The target is a phosphotyrosine protein phosphatase I domain-containing protein from the Terrabacteria group.

Target sequence: MMKTVVFLCPHNAAKSVIAKAYFDKLIDEKKLDFVATSSGTEPGKAVSPQVVQLMNEENIDVSHHVPRSVTTEELQSAWKIVSLGCDVNKLGSFREKMEAWDDIPPPSHDLIGARDAIRCRIETLVEEIEPT

Starting minibinder sequence: SLRARARAVVERVMEERLGTARNLDRYLEEFLAFLARYGIRLEDLEDEGIAGQFEVFLEERSR

Co-folded model of the target and the binder:
Amino acid sequence: MMKTVVFLCPHNAAKSVIAKAYFDKLIDEKKLDFVATSSGTEPGKAVSPQVVQLMNEENIDVSHHVPRSVTTEELQSAWKIVSLGCDVNKLGSFREKMEAWDDIPPPSHDLIGARDAIRCRIETLVEEIEPT
Amino acid sequence: SLRARARAVVERVMEERLGTARNLDRYLEEFLAFLARYGIRLEDLEDEGIAGQFEVFLEERSR
């Protein structure tokens, strides 16, 4: 039975998209029985073009993602919810599944810094979920 | 065709956001250049994705 990690940010146009992209890559490489989704609390119109360009430089295509609102059903079925800059109080009944990454700089201010911080957090998360 | 599909989506968004599809072909040409600049391939987008990126393009253009 596959466990789902939900990556959540406000707009689902940058941080959560990057996070899911790196998580999917590592999960596939390591053959782990996890899946990921990404969604937003106030979804934007599209993935940031700058994020698409940045991830293409690493041969990761995120261009077909369409930002979407998180649903109660998605949160209910999640094994873990990773919040990247969302107000955790709005997710009250799901707080026990939540992990907040508050150290990610805003991508609009520091895209490379945000990407690097997210990659580091994803690497740590995947190490924690790998069997020993 | 991919261009014809994109043109139809762009026309719809222009009517919704600008109230007119005047200069549609110029907007489409500029939008396709925008996608190319960021490495976004039209064949990778569904209609909703085309509409969303066109709205981002309009936002960028107005700056």

All structures and outcomes described here are computed predictions, and none has been measured in an experiment.

The first variant carries Val9Ile, in helix 1 of the binder, where valine has no lasting contact with the target. With this mutation, the binder may well bind the target more avidly, and the variant becomes the running best. Ile9 makes no lasting contact either, but binder Tyr38 gains a hydrogen bond to target Gln50. The effect is presumably indirect, perhaps through packing within the binder.

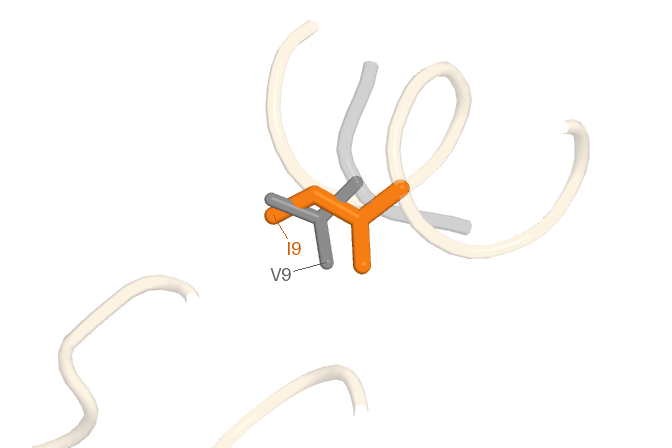
Val9Ile, with the old side chain in gray and the new in orange; target residues, blue in the close-ups, are too distant to appear here. In every panel, a dashed line is a polar contact in that particular model; the text goes by what most predictions agree on, which may be fewer bonds.

Phe34Val changes a helix 2 residue whose ring rests on target Pro49. Given this mutation, the model would expect diminished binding, so Phe34 stays. Val34 has no stable target contact, and the hydrogen bonds from binder Tyr38 and Glu60 to target Gln50 disappear. Valine is probably too short to reach the proline.

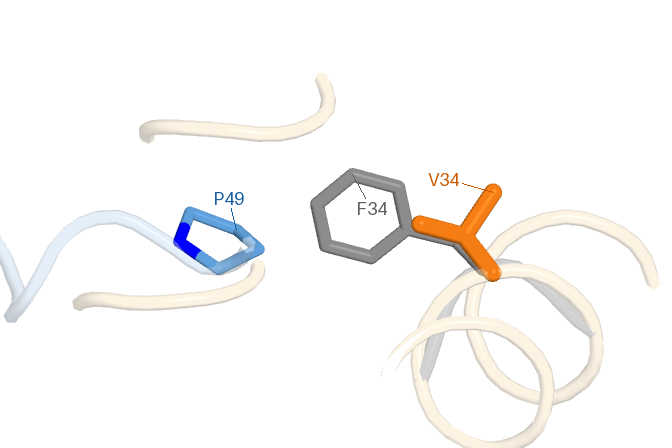
Phe34Val beside target Pro49.

Gly49Gln adds a side chain in helix 3, where glycine only grazes target Val66. When it is introduced into the running best, predicted binding declines sharply. Gln49 lies against target His64 and Val66 and hydrogen-bonds to the His64 backbone, while binder Glu48 loses its contact with Val66. Despite its new contacts, the side chain may crowd a closely fitting spot.

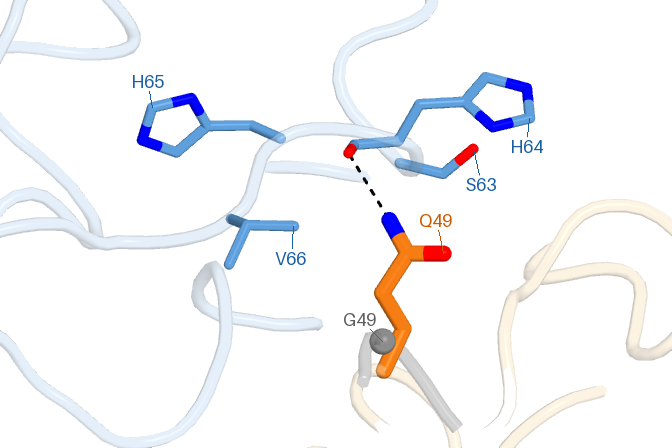
Gly49Gln with target Ser63, His64, His65 and Val66.

Glu48Asp shortens the helix 3 side chain that leans on target Val66. For this mutation, computed binding is lower. Asp48 keeps both the charge and the Val66 contact, so the contacts do not explain the loss.

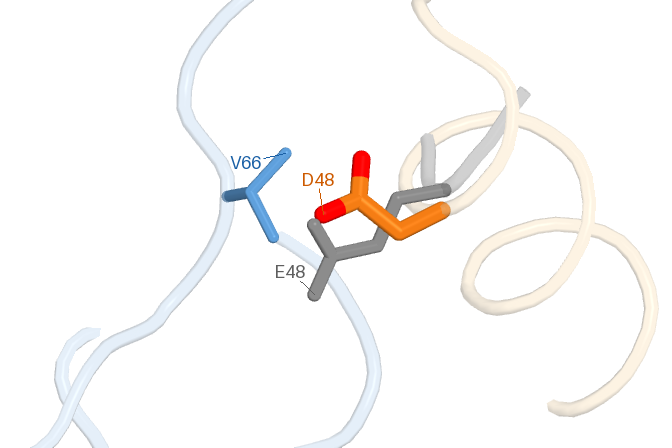
Glu48Asp next to target Val66.

Tyr38Asp replaces the helix 2 tyrosine that covers target Pro49, Gln50 and Gln53 and hydrogen-bonds to Gln50. When it is applied, the predicted hold on the target weakens greatly. The model finds no reliable bound arrangement. A short, charged side chain is likely a poor substitute for a ring that fits this patch.

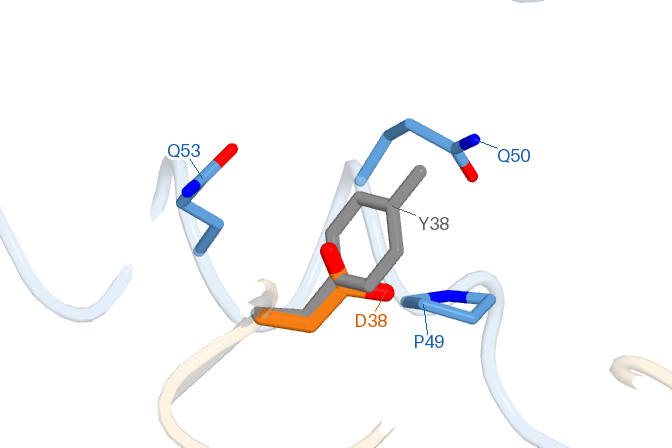
Tyr38Asp, overlaid on the running best's pose, with target Pro49, Gln50 and Gln53.

Gln53Arg alters the binder's own Gln53, in helix 3, which touches target Ala46 and hydrogen-bonds to the backbone of target Val47. With this mutation, the binder is predicted to bind far less avidly. It can no longer be placed on the target with confidence. Arginine's bulk and charge may be hard to accommodate against this largely nonpolar surface.

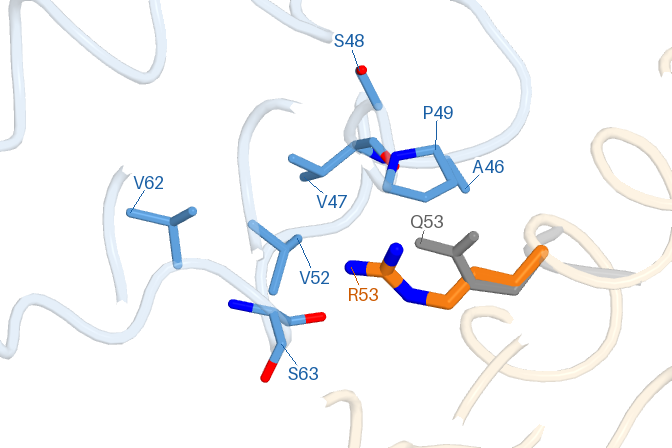
Gln53Arg, overlaid on the running best's pose, with target residues including Ala46, Val47, Pro49 and Val52.

Glu55Trp swaps out a helix 3 glutamate that lies against target Lys45. Given this mutation, the model would expect greatly diminished binding. No dependable complex emerges. An acidic side chain plausibly suits the neighboring lysine better than a large, uncharged ring does.

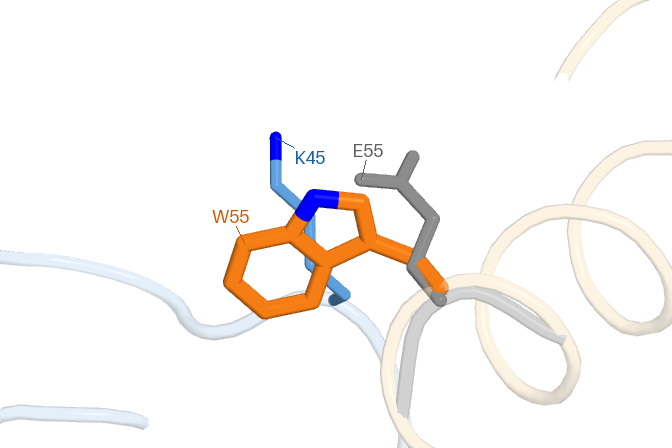
Glu55Trp, overlaid on the running best's pose, with target Lys45.

Gly39Leu falls in the loop after helix 2, where the glycine backbone hydrogen-bonds to target Asn56. When it is introduced into the running best, modelled binding declines steeply. Leu39 retains that bond, so the contacts offer no explanation. The loop may need a backbone shape that glycine adopts more easily.

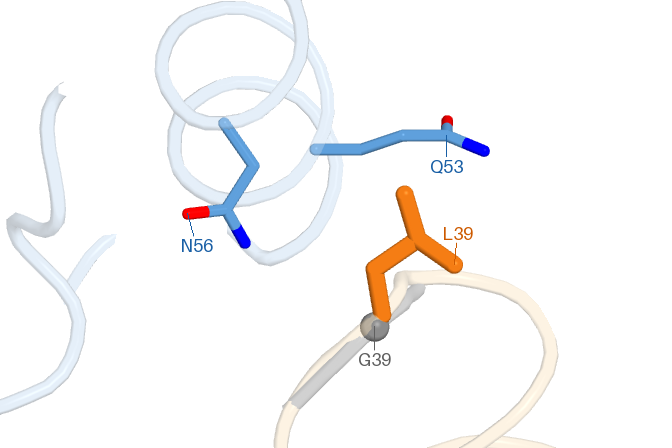
Gly39Leu with target Gln53 and Asn56.

Tyr38Trp enlarges the ring that sits on target Pro49, Gln50 and Gln53. For this mutation, predicted binding is much lower. Trp38 touches the same residues but lacks tyrosine's hydrogen bond to Gln50, and binder Glu60 loses its bond to Gln50 too. Aromatic packing alone seems insufficient, and tyrosine's size and hydroxyl may both matter.

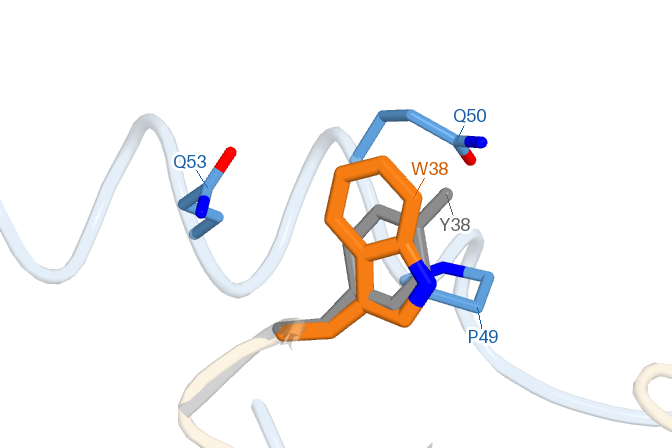
Tyr38Trp against target Pro49, Gln50 and Gln53.

Gly49Phe puts an aromatic ring where the binder's glycine brushes target Val66. When it is applied, contact with the target is expected to weaken severely. The binder's placement becomes uncertain. Since polar glutamine and nonpolar phenylalanine both fare badly, lack of room is the likeliest cause.

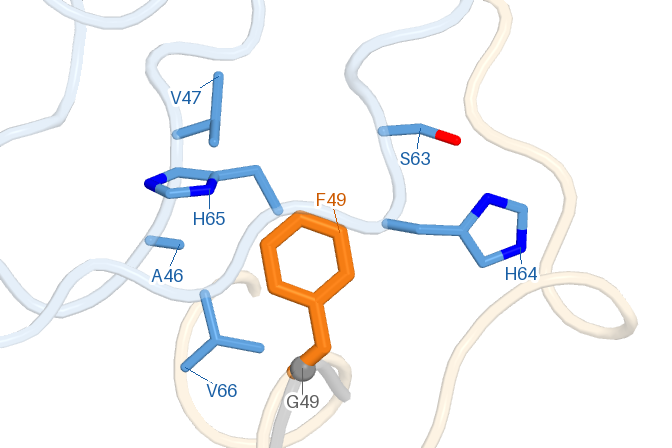
Gly49Phe, overlaid on the running best's pose, with target Ala46, Val47 and Ser63 through Val66.

Asp44Asn removes a negative charge from the binder's loop, close to the likewise negative target Asp61. With this mutation, the model suggests, the binder may well bind more avidly, and Asn44 joins Ile9 in the running best. Asn44 hydrogen-bonds to Asp61, and binder Leu45 now settles against target Ser63. An amide of nearly the same size appears to turn a repulsion into an attraction.

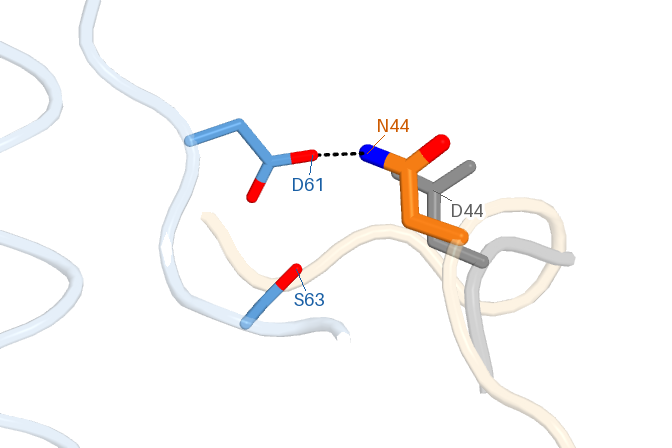
Asp44Asn with target Asp61 and Ser63.

Gln53Met replaces the binder glutamine that meets target Ala46 and bonds to the Val47 backbone. Given this mutation, the model would expect essentially unaltered binding, and the running best keeps glutamine. Met53 still touches Ala46 but makes no hydrogen bond. That bond seems dispensable, or methionine's nonpolar character offsets its loss, which suggests that arginine's trouble lies in its charge or size.

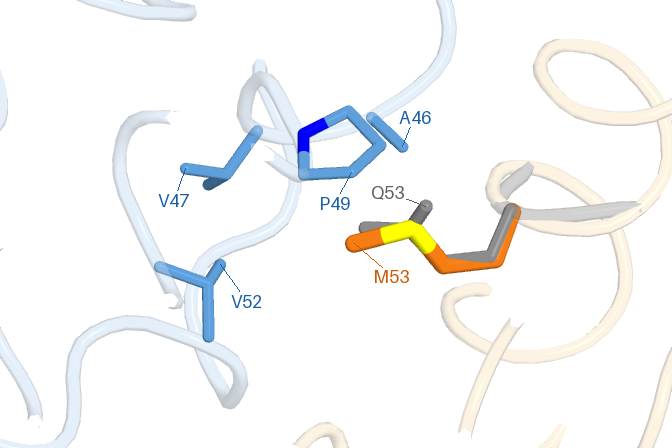
Gln53Met among target Ala46, Val47, Pro49 and Val52.

Glu46Ser changes a binder loop residue that has no persistent target contact. For this mutation, predicted binding is higher, and Ser46 is carried forward. The serine only skims target Val66, which is too little to explain the gain. Shedding another negative charge from the loop that faces target Asp61 may help.

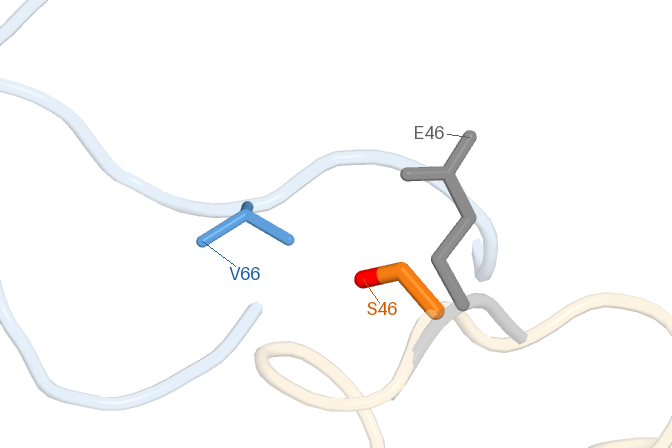
Glu46Ser near target Val66.

Tyr38Arg puts a long, positive side chain in place of the ring that spans target Pro49, Gln50 and Gln53. When it is applied, the modelled interaction weakens drastically. The variant has no convincing bound position. Arginine can donate hydrogen bonds, but it probably cannot reproduce tyrosine's fit over the proline.

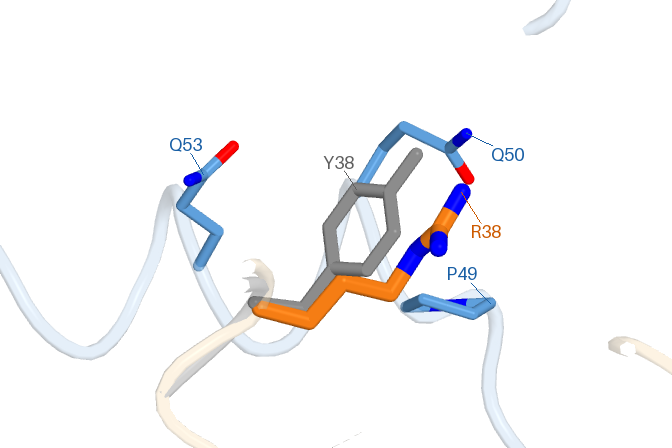
Tyr38Arg, overlaid on the running best's pose, with target Pro49, Gln50 and Gln53.

Tyr38Val trades the same tyrosine, with its packing and its bond to target Gln50, for a small nonpolar residue. With this mutation, the binder is expected to bind much less avidly. The model again cannot settle on a complex. Valine lacks both the reach and the hydroxyl, so hydrophobicity alone appears inadequate.

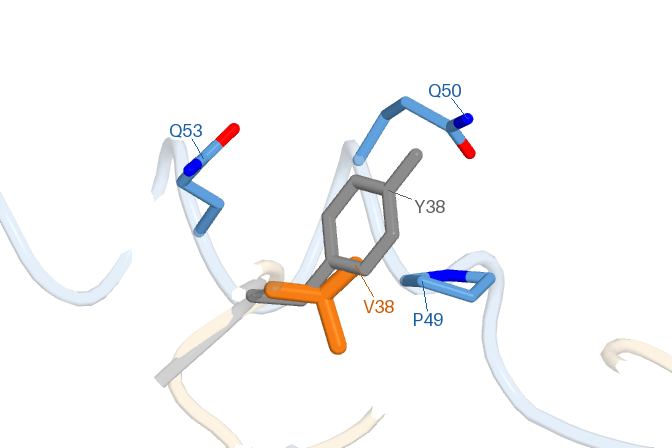
Tyr38Val, overlaid on the running best's pose, with target Pro49, Gln50 and Gln53.

Asn44Asp restores the acid where the binder's asparagine hydrogen-bonds to target Asp61. Given this mutation, the model would expect strongly diminished binding, so Asn44 stays. The hydrogen bond is gone and the negative charges are neighbors again, which supports repulsion as the cause.

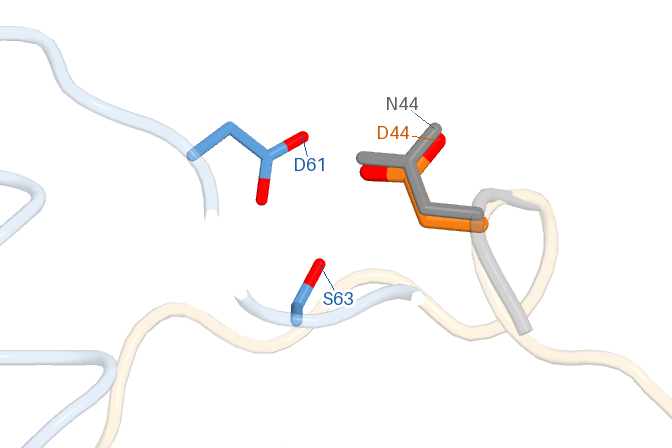
Asn44Asp with target Asp61 and Ser63.

The best design overall combines Val9Ile, Asp44Asn and Glu46Ser. It is predicted to bind far better than the starting design, with a confidently modelled interface.

Final sequence: SLRARARAIVERVMEERLGTARNLDRYLEEFLAFLARYGIRLENLSDEGIAGQFEVFLEERSR

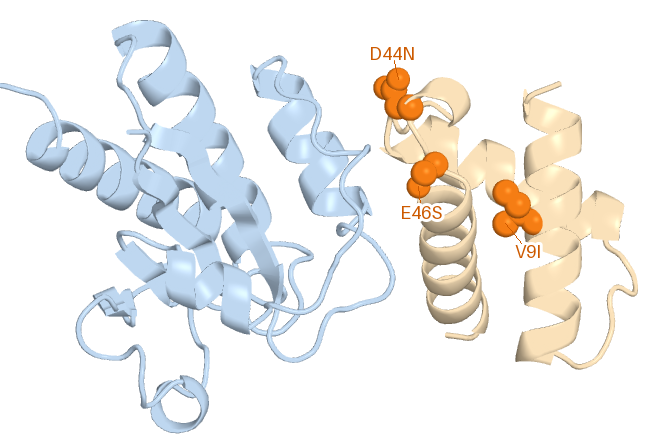
The final complex, with the target in pale blue, the binder in pale orange and the side chains that differ from the start as orange spheres.

The predictions favor a binder that surrounds target Pro49 with aromatic and nonpolar side chains, here Phe34, Tyr38, Ile40 and Val56, while Tyr38 and Glu60 hydrogen-bond to target Gln50. At binder position 38, tyrosine is strongly preferred to aspartate, tryptophan, arginine or valine, and at 34 phenylalanine is preferred to valine. In the binder's loop, they favor glycine at 39, a neutral amide at 44 facing target Asp61, and serine over glutamate at 46.

In helix 3, they favor glutamate at 48 against target Val66, glycine at 49, an uncharged glutamine or methionine at 53 against target Ala46, and glutamate at 55 beside target Lys45. Away from the interface, isoleucine does better than valine at 9. They argue against a negative charge next to target Asp61, large side chains in place of Gly39 or Gly49, a shorter acid at 48, arginine at 53 and tryptophan at 55.